Interviewer: The target is cingulin, from Streptococcus: MEIQKKIDRLDDDHIAFRKKVSEYEWDYQDMRREAKNVSEQMSEWILSFCRNSPDTVPSYELRQIEENREIFERKIQRYEERLNKTYHEENRIYNKKLEELEKEKKNS

The starting binder is: MSRTDKAKEIARKKGEKFIKKLKKKKKKDDDDDDDDDVKKLAKLNVAQLILLALVPAADEIFEELKELAAKKDAKFKA

Here is the predicted structure of the unmutated complex.
Amino acid sequence: MEIQKKIDRLDDDHIAFRKKVSEYEWDYQDMRREAKNVSEQMSEWILSFCRNSPDTVPSYELRQIEENREIFERKIQRYEERLNKTYHEENRIYNKKLEELEKEKKNS
Amino acid sequence: MSRTDKAKEIARKKGEKFIKKLKKKKKKDDDDDDDDDVKKLAKLNVAQLILLALVPAADEIFEELKELAAKKDAKFKA
Repeated sequence: MEIQKKIDRLDDDHIAFRKKVSEYEWDYQDMRREAKNVSEQMSEWILSFCRNSPDTVPSYELRQIEENREIFERKIQRYEERLNKTYHEENRIYNKKLEELEKEKKNS
Repeated sequence: MSRTDKAKEIARKKGEKFIKKLKKKKKKDDDDDDDDDVKKLAKLNVAQLILLALVPAADEIFEELKELAAKKDAKFKA
């Protein structure tokens, strides 16, 4: 049945797309976790360097590390927002195309 | 290999180049007791480079998403 084959292909493509979106979400979460880990390691090592200089507090260096992490975090948030918008757009398009094909199947 | 693992490998290679330059330009102060300071600086440099390498890895995900959407549109029209 020609229409049913179109429906099956639409479903397969939709499932494959959703799987990729989930993989990208995990990748962004992994990068976020690593950025936090790296920023914490850098802060700890900066403090270790300043241990023998009690008159010097490394406030500027610690602030720079946190600012770089915040910049990366905002970049990841923007990409996750776009991924979410793309996912919702796919769901709308999928539902619309499925509805159209189901109507064609009934009218045939 | 994960995208984070690839970013770490890139950072490690750049950090090795940085350490070679640092040892080359370092004055002969007193002795080898400063090897711990060099190791601490190497770890700090590699950590900084990992953060910088994560940016292009995040950009690659976005480019892959655009390619996936384009392929999907082409398959549906066919």

Designer: Every structure and outcome here is a computed prediction, not a measurement.

Interviewer: What happens with F62Y and F76L in the binder's second helix?

Designer: The modelled interface improves, making this mutant the incumbent. Tyr62 still rests against target Tyr79 and Arg82 and adds a backbone hydrogen bond with Tyr28. Leu76 only grazes target Leu10, Ile93 and Lys97. The new bond may explain the gain, but neither mutation is isolated.

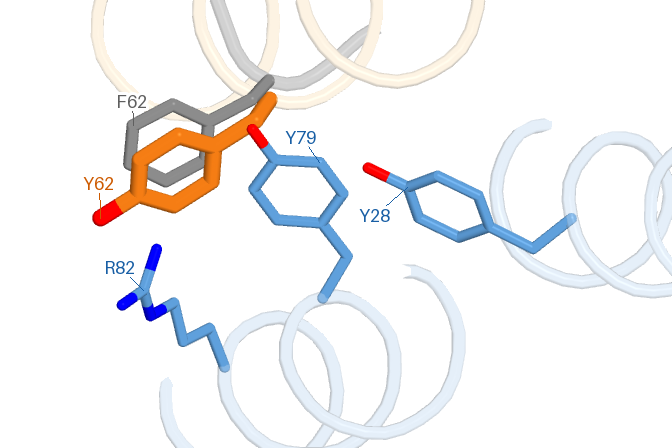
F62Y beside target Tyr28, Tyr79 and Arg82, with the old side chain gray, the new orange and the target's residues blue. Throughout, dashed lines are the polar contacts of just the one model drawn; some don't hold up in repeat predictions, and the text doesn't count them.

Interviewer: And K40S, early in that helix?

Designer: The modelled interface is essentially unchanged, so the incumbent stays. Serine gives up lysine's contact with target Phe49, which apparently contributes little.

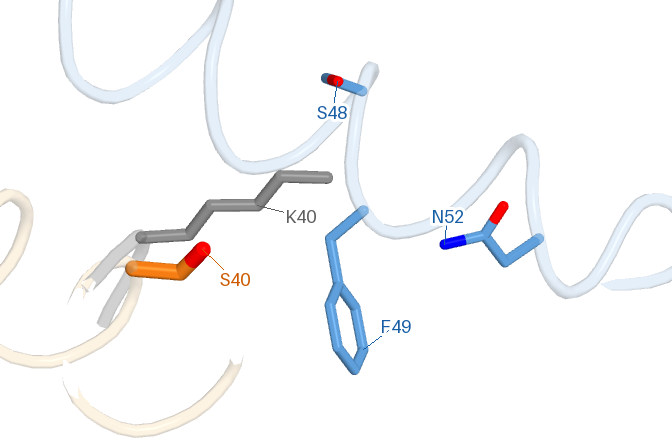
K40S near target Ser48, Phe49 and Asn52.

Interviewer: What about I50G with L68M?

Designer: The modelled interface deteriorates sharply, with no reliable placement of the binder. Ile50 covers target Val38, and Leu68 meets target Phe17 and Lys20. Glycine removes a side chain and may loosen the helix, though methionine could share the blame.

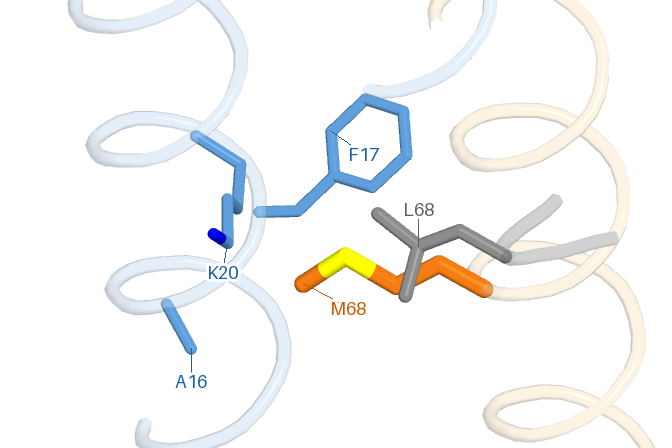
L68M beside target Ala16, Phe17 and Lys20.

Interviewer: How do A47V and L65F fare?

Designer: The modelled interface deteriorates. Val47 adds target Val38 and Gln41 to alanine's Met42 contact, while Phe65 keeps target Tyr24, Leu83 and Thr86 and adds Arg82. However, binder Glu64 loses its hydrogen bond to target Tyr24, so the extra bulk may disturb the neighbouring fit.

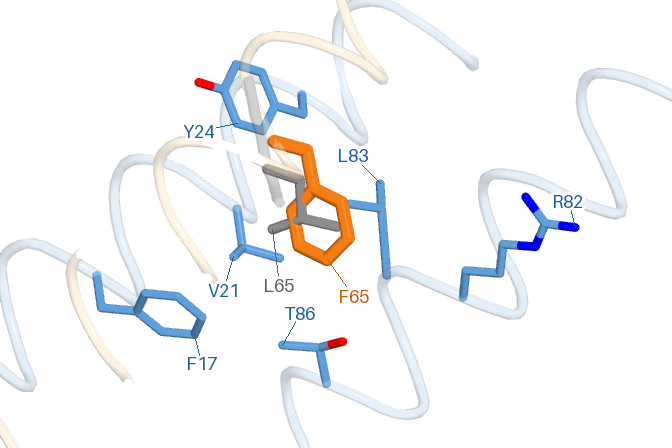
L65F among target Tyr24, Arg82, Leu83 and Thr86.

Interviewer: What do T4H, K72S and K75Y do?

Designer: They make the modelled interface deteriorate greatly, leaving its arrangement uncertain. In the incumbent, first-helix Thr4 hydrogen-bonds to target Asp30, while binder Lys72 and Lys75 form salt bridges with target Glu90 and Asp13. Replacing three partners of acidic residues together may be too costly.

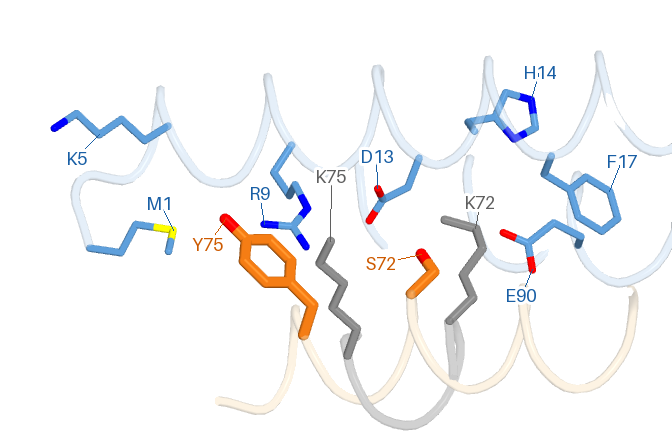
K72S and K75Y near target Arg9, Asp13, Phe17 and Glu90.

Interviewer: And A58L with Y62T?

Designer: Here the modelled interface deteriorates severely. Leu58 reaches beyond alanine's neighbours, target Tyr28 and Tyr79, to Met31, Phe72 and Ile76. Thr62 loses the bond with target Tyr28 and only brushes Tyr79, and binder Asp59 loses its salt bridge to target Lys75. Crowding, lost aromatic packing or both could be responsible.

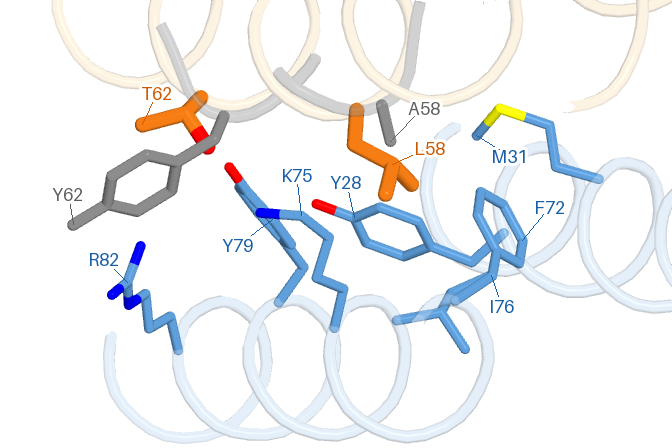
A58L and Y62T among target Tyr28, Met31, Phe72 and Tyr79.

Interviewer: What follows from Q48L, L51Q and L54W?

Designer: The modelled interface deteriorates heavily, and no dependable complex emerges. Gln48 lies against target Met42, while both leucines meet target Ala35 and Phe72. That largely nonpolar surface plausibly suits neither polar glutamine at 51 nor bulky tryptophan at 54.

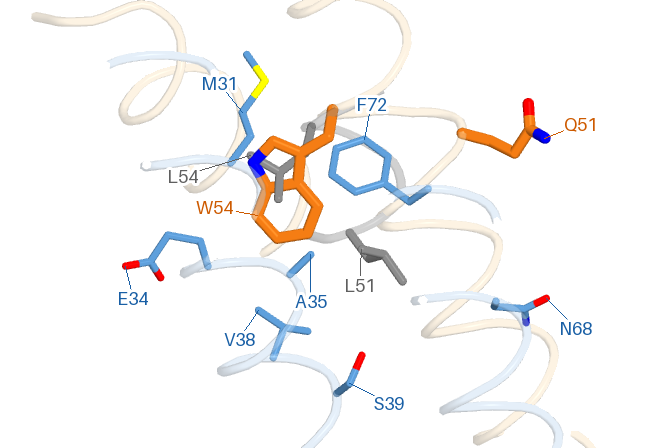
L54W and L51Q beside target Met31, Ala35 and Phe72.

Interviewer: How about Q48M and L68Y?

Designer: With these, the modelled interface deteriorates. Both positions keep their target partners, Met42 for Met48, and Phe17 and Lys20 for Tyr68. Binder Leu51 loses target Phe72, but otherwise the contacts explain little.

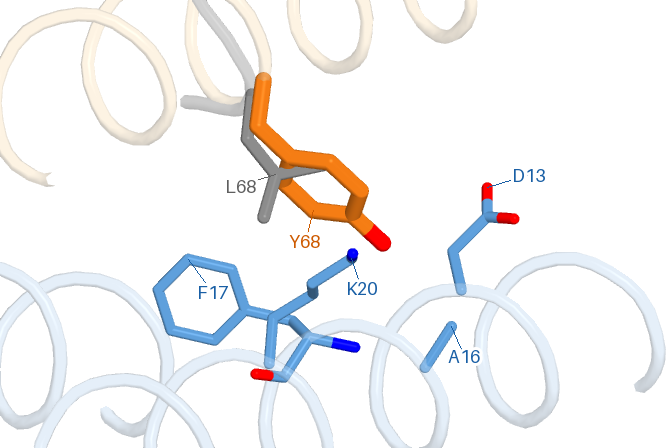
L68Y beside target Phe17 and Lys20.

Interviewer: What does V55S do?

Designer: The modelled interface improves, and this mutant becomes the incumbent. Valine sits against target Phe72 and Lys75, whereas serine hydrogen-bonds with that lysine, including through backbone. A small hydroxyl group seems to suit this charged neighbour. Elsewhere, binder Leu44 gains target Trp45 and binder Gln48 leaves target Met42.

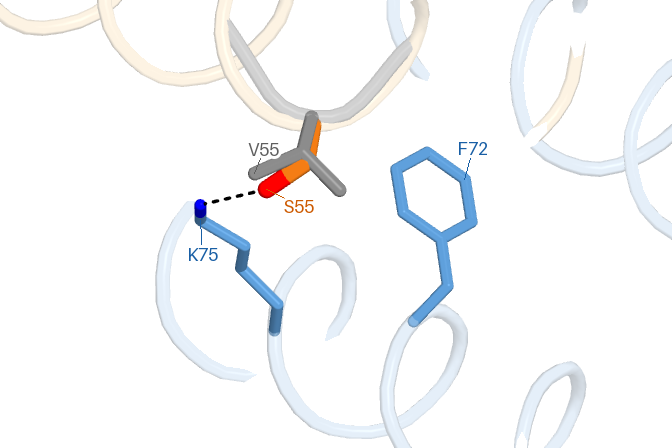
V55S beside target Phe72 and Lys75.

Interviewer: And L54Y with A57D?

Designer: The modelled interface deteriorates drastically, with the binder's position unresolved. Leu54 and Ala57 both touch target Met31, and the leucine also meets target Glu34, Ala35 and Phe72. A larger ring may not fit, and aspartate is probably costly to bury there.

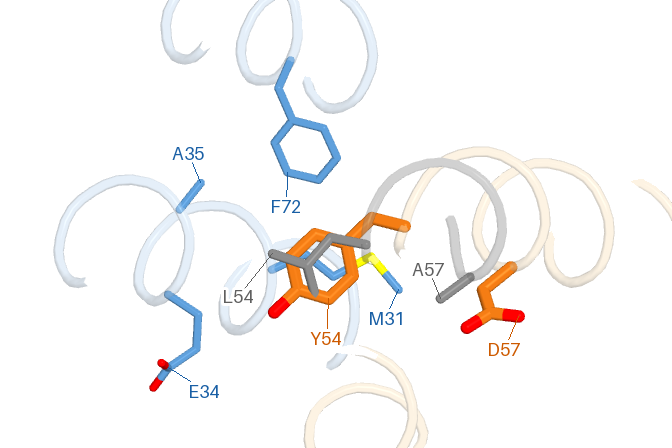
L54Y and A57D near target Met31, Glu34, Ala35 and Phe72.

Interviewer: What about R3S, A47V and L68E?

Designer: The modelled interface deteriorates greatly, and the new contacts cannot be trusted. Serine cannot keep Arg3's salt bridge to target Asp27, and glutamate puts charge where Leu68 meets target Phe17. Valine enlarges a residue facing target Met42 and Trp45, but its own effect remains unknown.

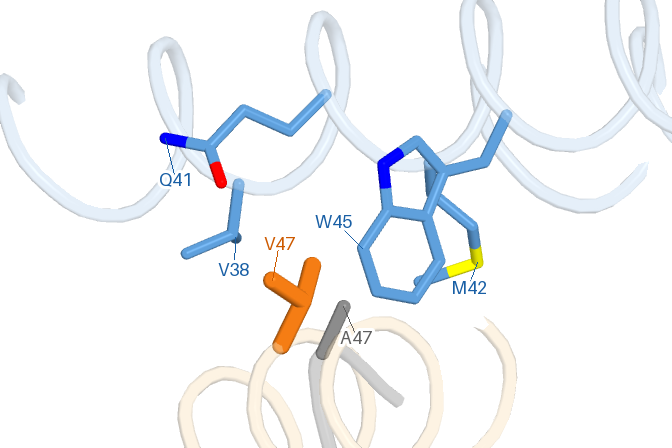
A47V among target Val38, Gln41, Met42 and Trp45.

Interviewer: And K77D, near the binder's end?

Designer: The modelled interface holds about level, and the incumbent remains. Neither residue contacts the target consistently, which probably explains why reversing the charge matters little.

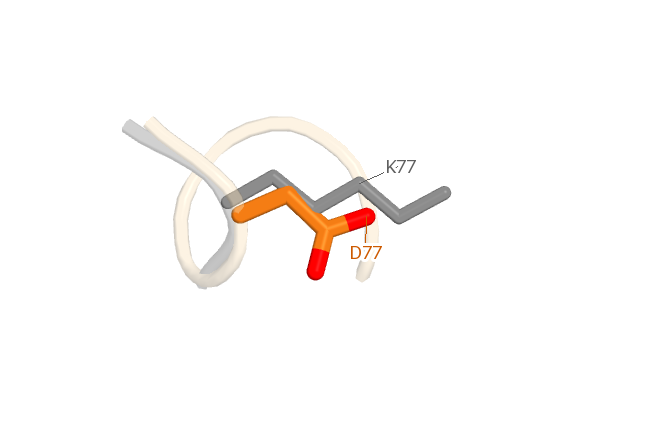
K77D, with no target residue close enough to draw.

Interviewer: How do R3P, R12I and P56K turn out?

Designer: Together they make the modelled interface deteriorate. Pro3 still touches target Asp27 and Met31 but lacks arginine's salt bridge, a plausible cost. Positions 12 and 56 have no lasting target contact before or after, though neighbouring Ser55 loses its backbone bond with target Lys75.

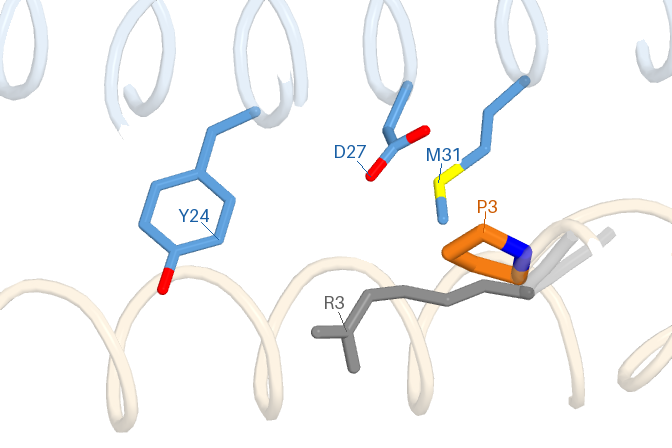
R3P beside target Tyr24, Asp27 and Met31.

Interviewer: What about K8D and L76M?

Designer: The modelled interface deteriorates steeply. Met76 sits more fully against target Leu10 than leucine does, and reaches Lys97. But in the first helix, Asp8 replaces a salt bridge to target Glu34 with neighbouring negative charges, the likelier cause.

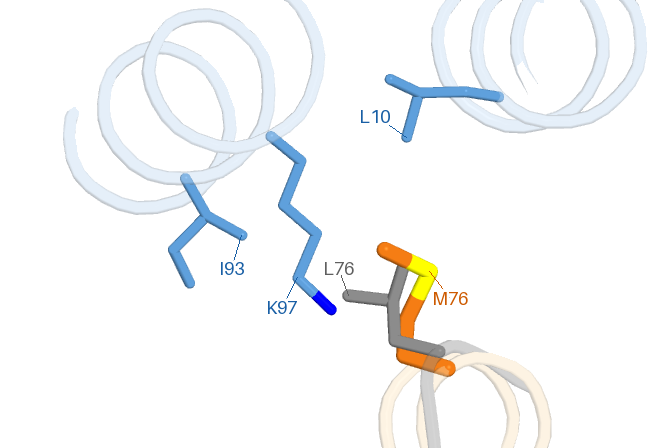
L76M near target Leu10, Ile93 and Lys97.

Interviewer: And L51N with D59A?

Designer: The modelled interface deteriorates severely, with no credible binding arrangement. Asparagine brings polarity where Leu51 meets target Ala35, Val38, Asn68 and Phe72. Alanine cannot supply Asp59's salt bridge to target Lys75 or its hydrogen bond to Tyr79. Either loss could matter.

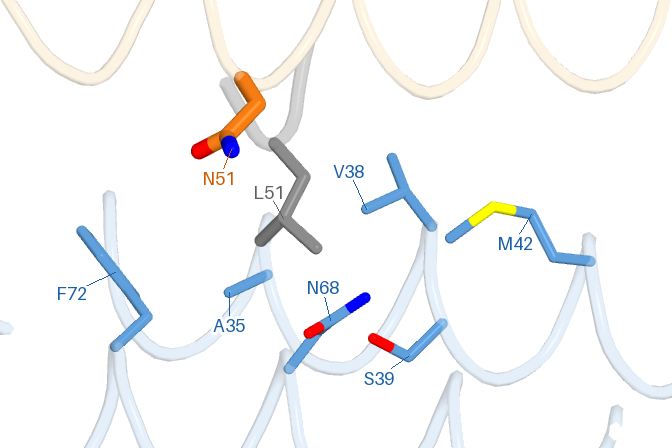
L51N, laid onto the incumbent's pose, near target Ala35, Val38, Asn68 and Phe72.

Interviewer: What comes of K40L, K72Q and L76F?

Designer: The modelled interface improves, so all three join the incumbent. Leu40 adds target Trp45 to lysine's Phe49 contact, and Gln72 trades the salt bridge with target Glu90 for a hydrogen bond. Where leucine makes only glancing contact, the restored Phe76 nestles among target Leu10, Glu90, Ile93, Tyr94 and Lys97. Better hydrophobic packing at both ends of the helix may explain the shared gain.

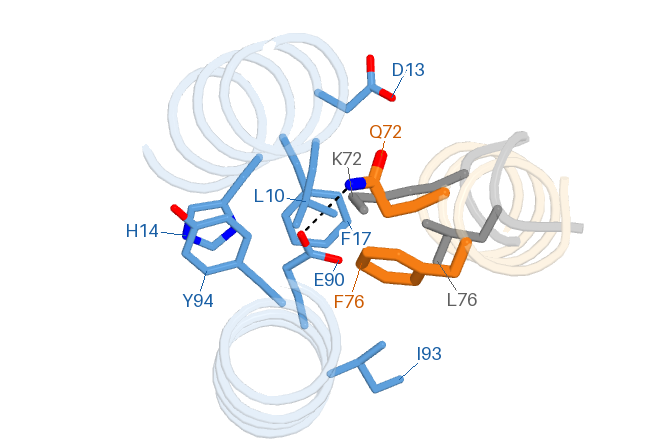
K72Q and L76F among target Leu10, Phe17, Glu90, Ile93 and Tyr94.

Interviewer: How about L51K, A58S and Q72G?

Designer: The modelled interface deteriorates sharply, leaving the docking uncertain. Lysine brings charge to Leu51's place by target Ala35, serine adds polarity against target Tyr79, and glycine removes the side chain meeting target Phe17 and Glu90. Their effects cannot be separated.

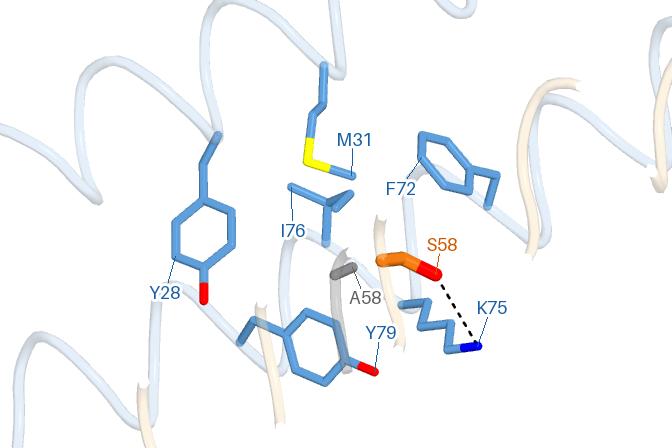
A58S near target Tyr28, Met31 and Tyr79.

Interviewer: And E64I?

Designer: With that single mutation, the modelled interface deteriorates greatly. Isoleucine still touches target Tyr24 but cannot accept its hydrogen bond as glutamate does. Binder Ile61 and Leu65 also lose target Met31 and Thr86, respectively, suggesting that the bond helps position the helix.

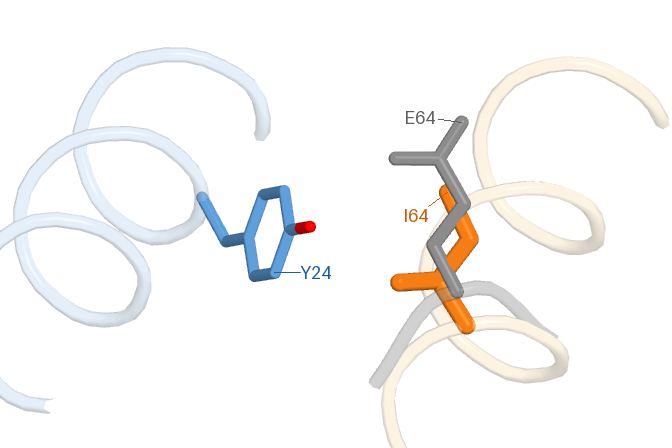
E64I beside target Tyr24.

Interviewer: Which design is best overall?

Designer: The incumbent carrying K40L, V55S, F62Y and K72Q, with position 76 back to phenylalanine. Its interface is confidently predicted and greatly improved over the start. Its sequence is: MSRTDKAKEIARKKGEKFIKKLKKKKKKDDDDDDDDDVKLLAKLNVAQLILLALSPAADEIYEELKELAAKQDAKFKA

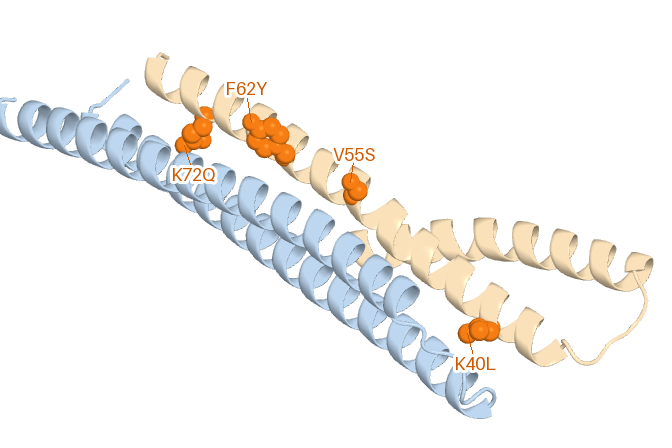
The final complex, with the target pale blue, the binder pale orange and side chains differing from the start as orange spheres.

Interviewer: What does this target want from a binder?

Designer: The predictions favor a long helix with a fitted nonpolar face: Ile50, Leu51 and Leu54 against target Met31, Ala35, Val38 and Phe72, then Leu65 and Leu68 against target Tyr24 and Phe17. They favor small alanines at binder positions 47, 57 and 58, aromatic rings at 62 and 76, and leucine at 40, although that evidence comes from combined mutations.

The clearest predicted preferences are polar: Ser55 bonding with target Lys75, and Glu64 with target Tyr24. The favored designs also pair binder Arg3, Lys8 and Asp59 with target Asp27, Glu34 and Lys75, respectively, and keep a hydrogen-bond donor at binder position 72. The predictions argue against glycine along the contact helix, extra bulk or charge in its nonpolar centre, and an acidic side chain facing target Glu34.